Researcher: The target is a DUF4352 domain-containing protein from Streptomyces lavendulae.

Target sequence: MAEFAEVSAKFTVVVLAYSQPVEGPQPPDRATLGGDVWATVEVKVCNTEGKTFAVSQFPWSLAYEDGTRIKVTGLNGGDLPKPEFPSVGEAVRQGDCVRGKIPYPVPGDKRPARIVYAPEALQEPLDWVVPAS

Starting minibinder: HRRRLVLAFRYEVYKDDPEEFNYQAAMALAAKAQRLAERNGYPFVVVDIDKERRVFTVSYYRYERQ

Computed backbone of the complex, before any changes:
Amino acid sequence: MAEFAEVSAKFTVVVLAYSQPVEGPQPPDRATLGGDVWATVEVKVCNTEGKTFAVSQFPWSLAYEDGTRIKVTGLNGGDLPKPEFPSVGEAVRQGDCVRGKIPYPVPGDKRPARIVYAPEALQEPLDWVVPAS
Amino acid sequence: HRRRLVLAFRYEVYKDDPEEFNYQAAMALAAKAQRLAERNGYPFVVVDIDKERRVFTVSYYRYERQ
């Protein structure tokens, strides 16, 4: 869990879960999306104090030991895992939180080393370690 | 100066034939949209799947101009 005091609002950021593979949705096509199973990161962002800010899926990525990164595909809706974290521009007012799952197409035979959160508002990214399976 | 993402343009792709409305089509559209976004300098694109309307909604975002 990480807590920020240096942006225009005081907020908290929590990674609640990493899941691989995700049950239910049709598997991604490796040739099309670069991964052959769906994974999700479930996150929660709260505005504890200050001005309204917006959250998006795009600052969240997966980092692998070999230095590669996997970003969101931009796919939302349908049978993708619920509840969905907002794709772009969801406002978080003081005292509110936004929680949801972010899907990633990942190689089925590897796990990421870290989950990375790097919105423009932060001077440095935040990392969470993903446990080995 | 923090840059905000704003919607640049949006369009819908309708699939009247139910057999054409599937995840392979959605994935192909997302991959195509990503390539178009990269080629044209859009940092982000979203493809929303609406099963009830059998519609994919494609939204391209750019950073605000300074």
């Amino acid at each position: 869990m990480a807590e920020f005091a240096e942006v225009s609002a005081k907020f908290t950021v929590v990674v609640l879960a990493y899941s691989q593979p995700v049950e239910g949705p049709q598997p991604p096509d490796r040739a099309t999306l670069g991964g052959d199973v769906w994974a999700t990161v479930e996150v929660k962002v709260c505005n504890t104090e200050g001005k309204t800010f917006a959250v998006s899926q795009f600052p969240w990525s997966l980092a692998y030991e070999d230095g590669t990164r996997i970003k969101v595909t931009g796919l939302n809706g349908g049978d993708l895992p619920k509840p969905e974290f907002p794709s772009v521009g969801e406002a978080v007012r003081q005292g509110d939180c936004v929680r949801g799952k972010i899907p990633y197409p990942v190689p089925g035979d590897k796990r990421p080393a870290r989950i990375v959160y790097a919105p423009e508002a932060l001077q440095e990214p935040l990392d969470w370690v993903v446990p080995a399976s | 100066h923090r840059r905000r993402l704003v919607l640049a343009f949006r369009y819908e792709v309708y699939k009247d034939d139910p057999e054409e409305f599937n995840y392979q089509a959605a994935m192909a559209l997302a991959a195509k949209a990503q390539r178009l976004a990269e080629r044209n300098g859009y940092p982000f694109v979203v493809v929303d799947i609406d099963k009830e309307r059998r519609v994919f909604t494609v939204s391209y975002y750019r950073y605000e101009r300074q």

All structures and binding effects here, however plausible, are computed rather than measured.

What does A26V+F44M do? The binder's helix residue A26 grazes target L75, and its strand residue F44 rests on target F58.

Modeller: The pair is predicted to impair binding, so the starting design remains the reference, the best so far. V26 sits against target L75, and M44 reaches target F58 and V88. These added contacts don't explain the loss, and neither mutation can be blamed individually.

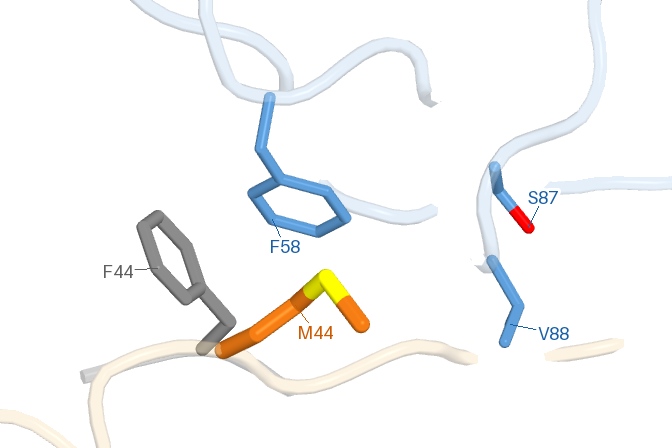
Binder F44M beside target F58, S87 and V88, with the old side chain gray, the new one orange and target residues blue. Here and below, any dashes link polar atoms that lie close in one sampled model; the text follows the consensus of the predictions, so the two can differ.

Researcher: What about F44V alone, at the same contact with target F58?

Modeller: Computed binding goes up, and this candidate becomes the reference. V44 still meets target F58, which gains binder L5 as a partner and loses binder V46. Binder Y23 also stops packing against target D79. A smaller, branched side chain may let the sheet settle better around F58.

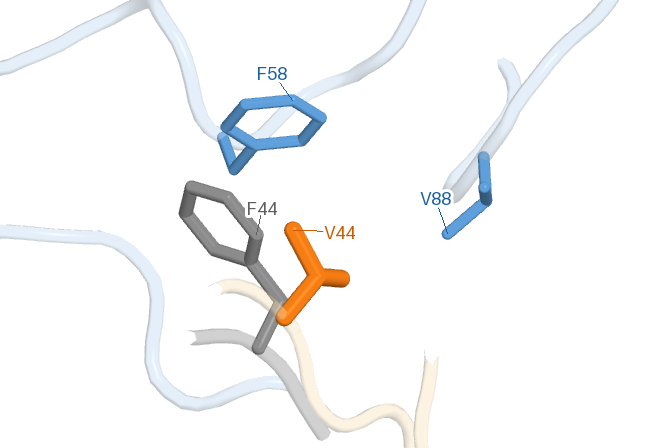
Binder F44V with target F58 and V88.

Researcher: Binder Y61, on the third strand, leans on target V88. How does Y61Q fare?

Modeller: It ranks far worse and is dropped. No reliable bound arrangement emerges, so its contacts are unknown. Polar, flexible glutamine is probably a poor substitute for a ring covering valine.

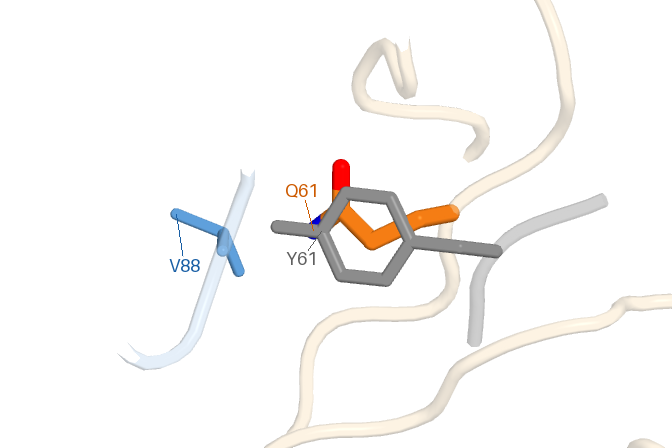
Binder Y61Q with target V88.

Researcher: And A31V+D48N? Binder A31, in the helix, just brushes target T32, as the strand's D48 does target N76.

Modeller: Predicted binding is essentially unchanged, so the reference stays. V31 presses against T32, N48 hydrogen-bonds to N76, and binder V46 replaces L5 against target F58. Together, these changes bring no net benefit.

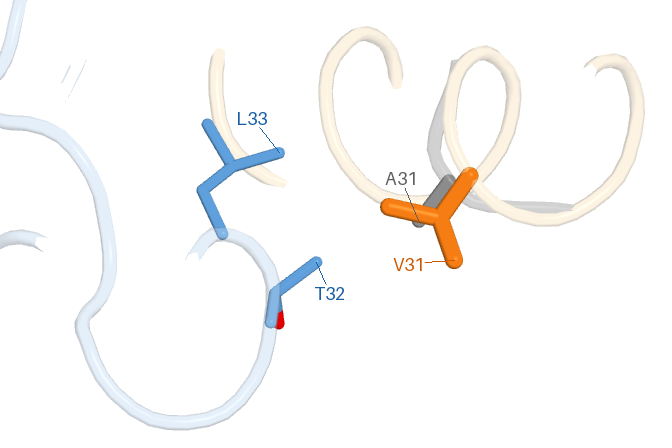
Binder A31V with target T32 and L33.

Researcher: What happens with H1Y+M27V? Binder H1 has no lasting target contact, while M27 extends from the helix to target Q26, P28 and L33.

Modeller: Computed binding drops sharply, and neither is kept. Y1 finds no steady partner either. V27 touches target T32 and L33 but misses Q26 and P28. Binder Y23 shifts its packing from target Q26 to L80, and binder Q24 loses its hydrogen bond to target D29. Valine's short reach is the likelier cause, though this pair doesn't isolate it.

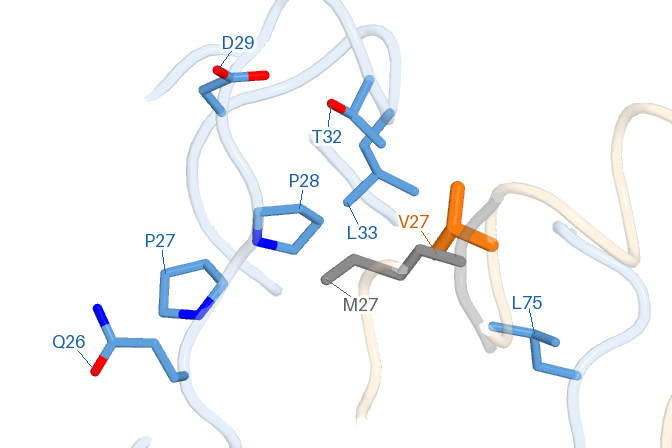
Binder M27V with nearby target residues, including Q26, P28, T32 and L33.

Researcher: How about A31G+V46T? Binder A31 lies lightly against target T32, and V46, on the second strand, contacts target S87.

Modeller: This candidate is predicted to bind worse and is set aside. G31 only skims target T32 and L33, and T46 is similarly loose against target G74, N76, S87 and V88. Binder Q24 loses its bond to target D29. Glycine may destabilize the helix, but either mutation could contribute.

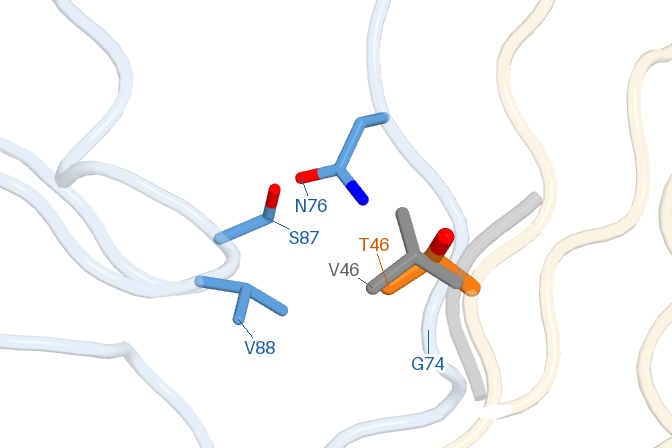
Binder V46T with target G74, N76, S87 and V88.

Researcher: And V46P+Y63F? Binder V46 meets target S87, and Y63, on the third strand, lies against target E120.

Modeller: It ranks about the same, leaving the reference in place. P46 contacts target F58 and V88 as binder L5 leaves F58, and binder V47 gains a backbone hydrogen bond to target N76. F63 still meets E120, suggesting that this contact doesn't need the hydroxyl.

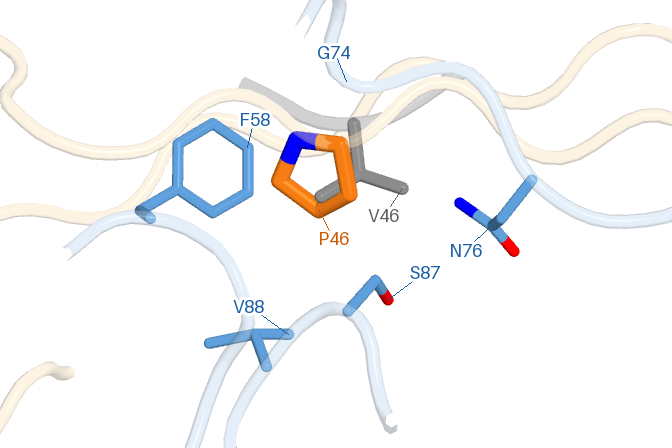
Binder V46P with target F58, G74, N76, S87 and V88.

Researcher: What about Y23Q+A28Y in the helix? Binder Y23 rests on target P25 and Q26 and hydrogen-bonds to the backbone and side chain of target D79. Binder A28 hardly reaches target T32.

Modeller: Predicted binding is reduced, so both are dropped. Q23 touches Q26 and bonds to its backbone, but the D79 bonds disappear, as does binder K51's packing against D79. Y28 still only grazes T32. Losing tyrosine's bridge between two target loops is a plausible cause, though it isn't isolated.

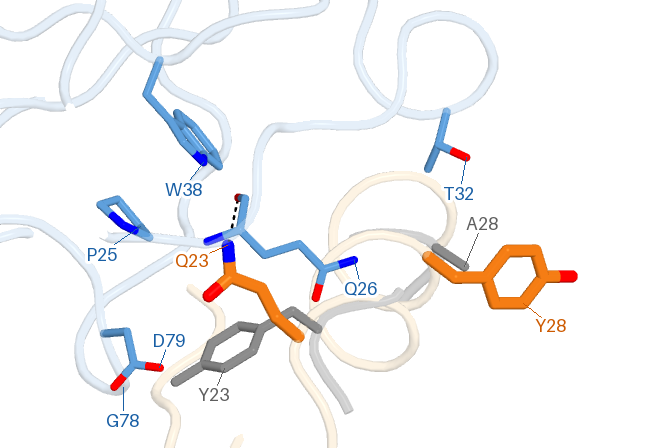
Binder Y23Q+A28Y with target P25, Q26, T32, W38, G78 and D79.

Researcher: What does D48N+Y61F do? Binder D48 makes marginal contact with target N76, and Y61 covers target V88.

Modeller: It is predicted to improve binding, and both mutations join F44V in the reference. N48 lies against N76 and hydrogen-bonds to it, while F61 keeps a ring on V88. A neutral amide, able to donate and accept hydrogen bonds, may suit N76, but this candidate alone can't divide the credit.

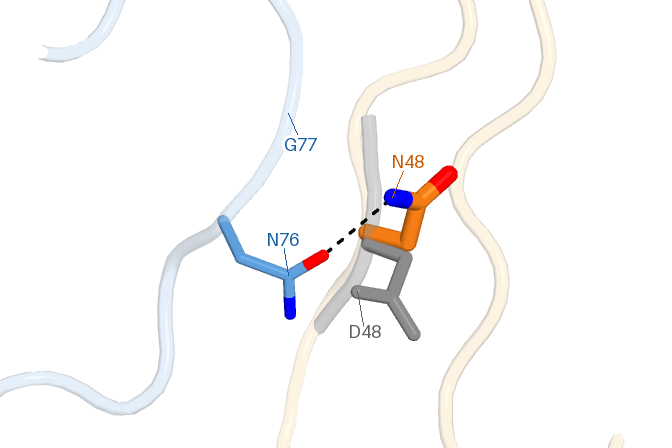
Binder D48N with target N76 and G77.

Researcher: And M27V by itself? The binder's methionine still spans target Q26, P28 and L33.

Modeller: It is predicted to bind far worse, so M27 stays. V27 contacts target T32, L33 and W38, again giving up Q26 and P28. A long, flexible side chain seems necessary to reach that loop, and valine is also less favorable in a helix.

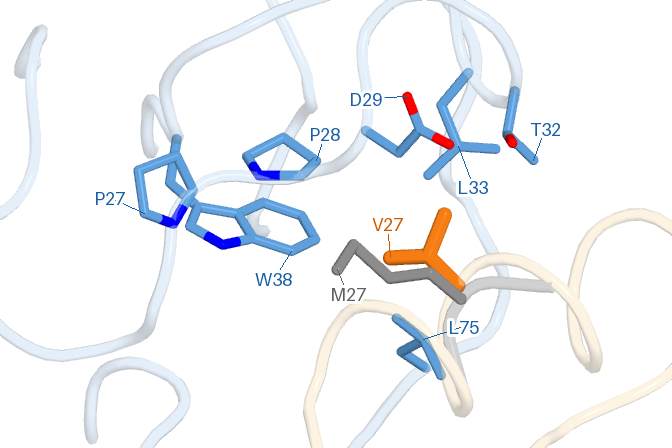
Binder M27V with surrounding target residues, including P28, T32, L33 and W38.

Researcher: How does L5F+N48F fare? Binder L5, on the first strand, touches target F58 and V88, and N48 sits hydrogen-bonded against target N76.

Modeller: Computed binding falls steeply, and the reference holds. F5 keeps V88 but loses F58. F48 lies along target N76 and G77 without the hydrogen bond. Excess bulk at the hydrophobic patch, the missing polar contact, or both could be responsible.

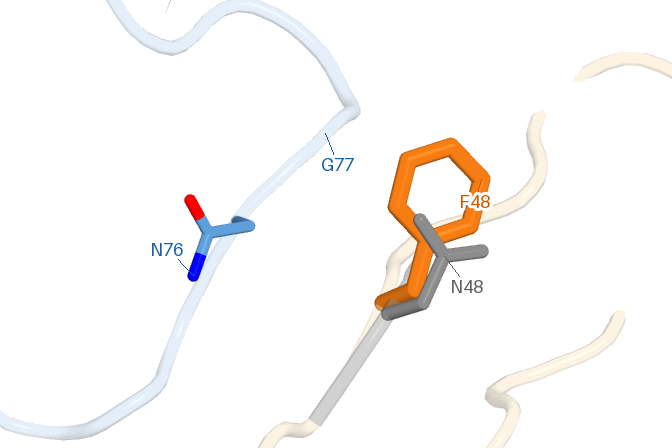
Binder N48F with target N76 and G77.

Researcher: What about R3L+V46T? Binder R3, on the first strand, rests against target E120 in a salt bridge, and V46 contacts target S87.

Modeller: This candidate ranks better and becomes the reference. L3 loses the salt bridge and scarcely reaches E120, while T46 only brushes target G74, N76, S87 and V88. The contacts don't explain the gain. V46T ranks worse when paired with A31G, so its own effect is unclear, but the salt bridge appears dispensable.

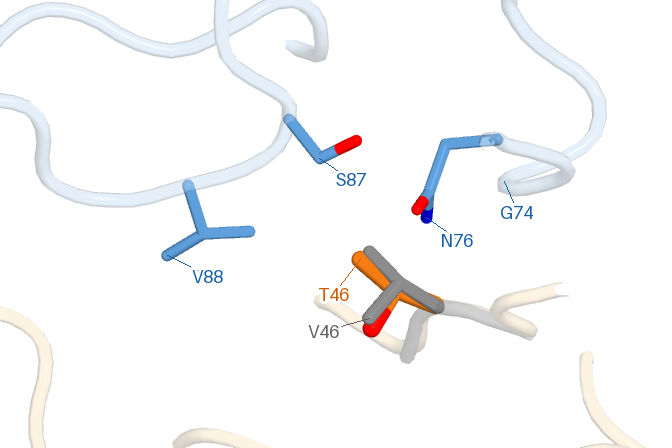
Binder V46T with target G74, N76, S87 and V88.

Researcher: And P43A+V47L? Binder P43 sits in a loop without steady target contact. Binder V47 pairs its backbone with target G74 and N76 and sets its side chain against target L75.

Modeller: Predicted binding is reduced, and neither is carried forward. A43 also lacks a steady partner. L47 keeps valine's contacts, but binder I49 loses touch with L75, perhaps because the longer leucine crowds it away.

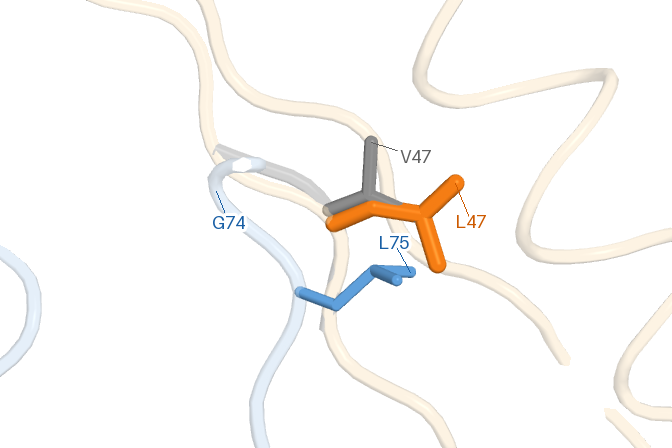
Binder V47L with target G74 and L75.

Researcher: What does V47L do alone, at that same spot on target G74, L75 and N76?

Modeller: It is predicted to impair binding severely, so V47 stays. The backbone bonds survive, but binder I49 again loses L75, and binder L5 leaves target F58 and V88. Compact, strand-favoring valine probably lets its neighbors fit. Why the loss is milder with P43A is unclear.

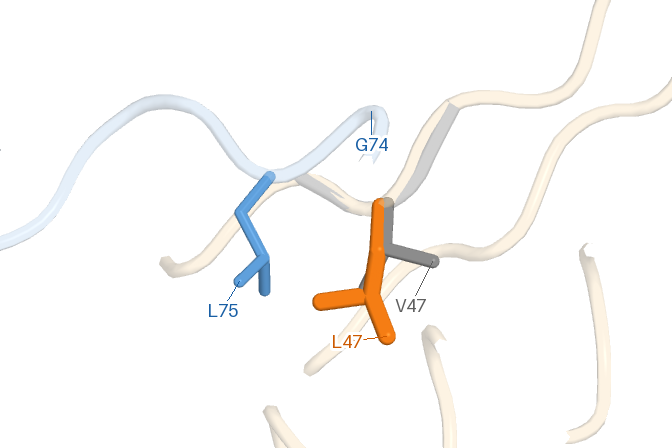
Binder V47L beside target G74 and L75.

Researcher: How about V47N+N48A? Binder V47 has those same contacts, and N48 hydrogen-bonds to target N76.

Modeller: It ranks far worse and is discarded. N47 keeps the backbone pairing, touches target G74 and L75, and adds a bond to the backbone of target T73. A48 hardly reaches N76, and binder L5 loses target F58 and V88. A polar group beside L75 and the missing amide at binder position 48 may both be costly.

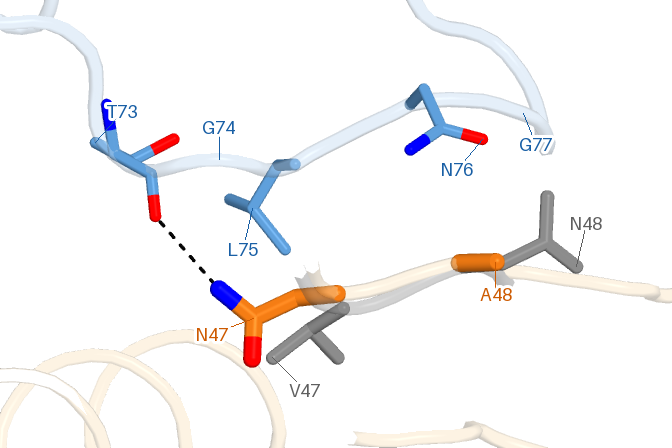
Binder V47N+N48A with target T73, G74, L75, N76 and G77.

Researcher: And N48D, which returns aspartate to the binder position bonded to target N76?

Modeller: Computed binding goes down sharply, so N48 is retained. D48 still hydrogen-bonds to N76, so the contacts alone don't account for it. The negative charge may be costly to shield from water here. The preference for asparagine is clear in this reference, though the unchanged result for A31V+D48N suggests that context matters.

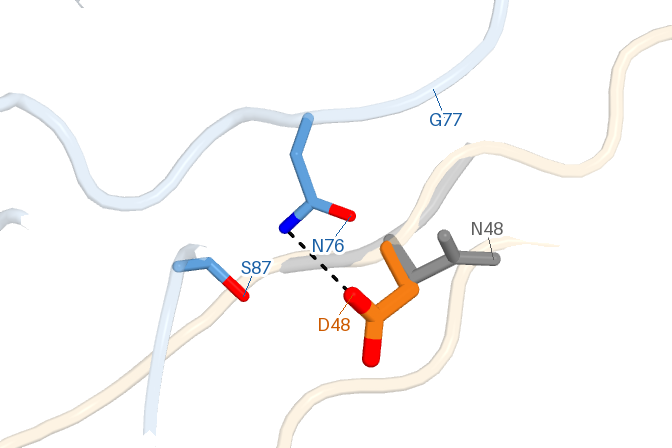
Binder N48D with target N76, G77 and S87.

Researcher: What happens with Q24E+N48D? Binder Q24, in the helix, touches and hydrogen-bonds to target D29, while N48 bonds to target N76.

Modeller: The pair is predicted to bind worse, and the reference stands. E24 leaves D29 and only grazes target Q26, while D48 skims target N76 and S87. Binder V47 loses one backbone bond to N76, and binder I49 loses target L75. Repulsion between E24 and D29 is plausible, but N48D alone causes a larger drop, so Q24E isn't shown to be harmful.

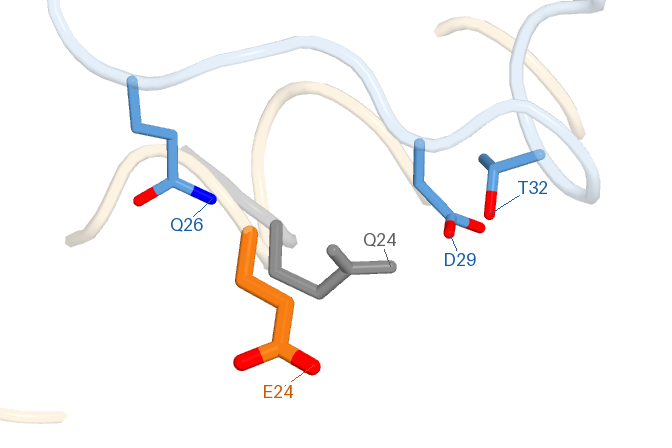
Binder Q24E with target Q26, D29 and T32.

Researcher: Which design is best overall?

Modeller: The reference carrying R3L+F44V+V46T+D48N+Y61F. It is predicted to bind far better than the start, with a confidently modelled interface.

Its sequence: HRLRLVLAFRYEVYKDDPEEFNYQAAMALAAKAQRLAERNGYPVVTVNIDKERRVFTVSYFRYERQ

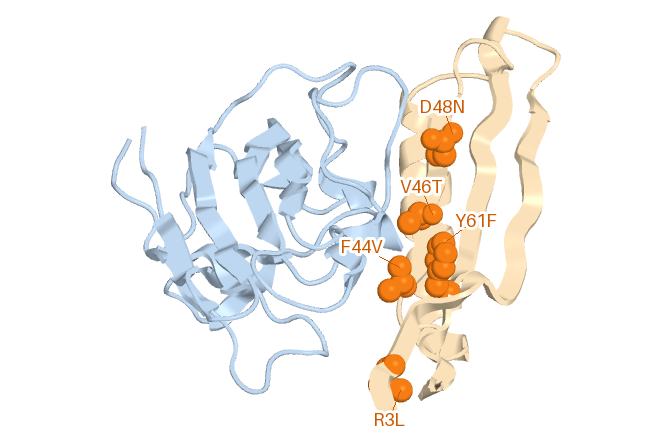
The whole final complex, with the target pale blue, the binder pale orange and side chains that differ from the start as orange spheres.

Researcher: What does this target want from a binder?

Modeller: The predictions favor a strand that pairs with the target's loop backbone at G74, N76 and G78, through binder V47 and I49. They prefer compact valine at binder position 47, against target L75, and a neutral amide at 48, facing target N76. The hydrophobic patch of target F58 and V88 suits binder L5, a small valine at 44 and an aromatic ring at 61.

On the binder's helix, they favor long, hydrophobic M27 reaching target Q26, P28 and L33. The best design also keeps Y23 bridging target P25 and Q26 to D79, Q24 bonded to target D29, and the loop's K51 in a salt bridge with target D79. Binder positions 3, 46 and 63 look more tolerant, though that evidence comes from paired mutations.

In the binder, the predictions argue against valine at 27, leucine at 47, aspartate at 48 and glutamine at 61. Added contacts alone are a poor guide, since several candidates gain them and still rank worse.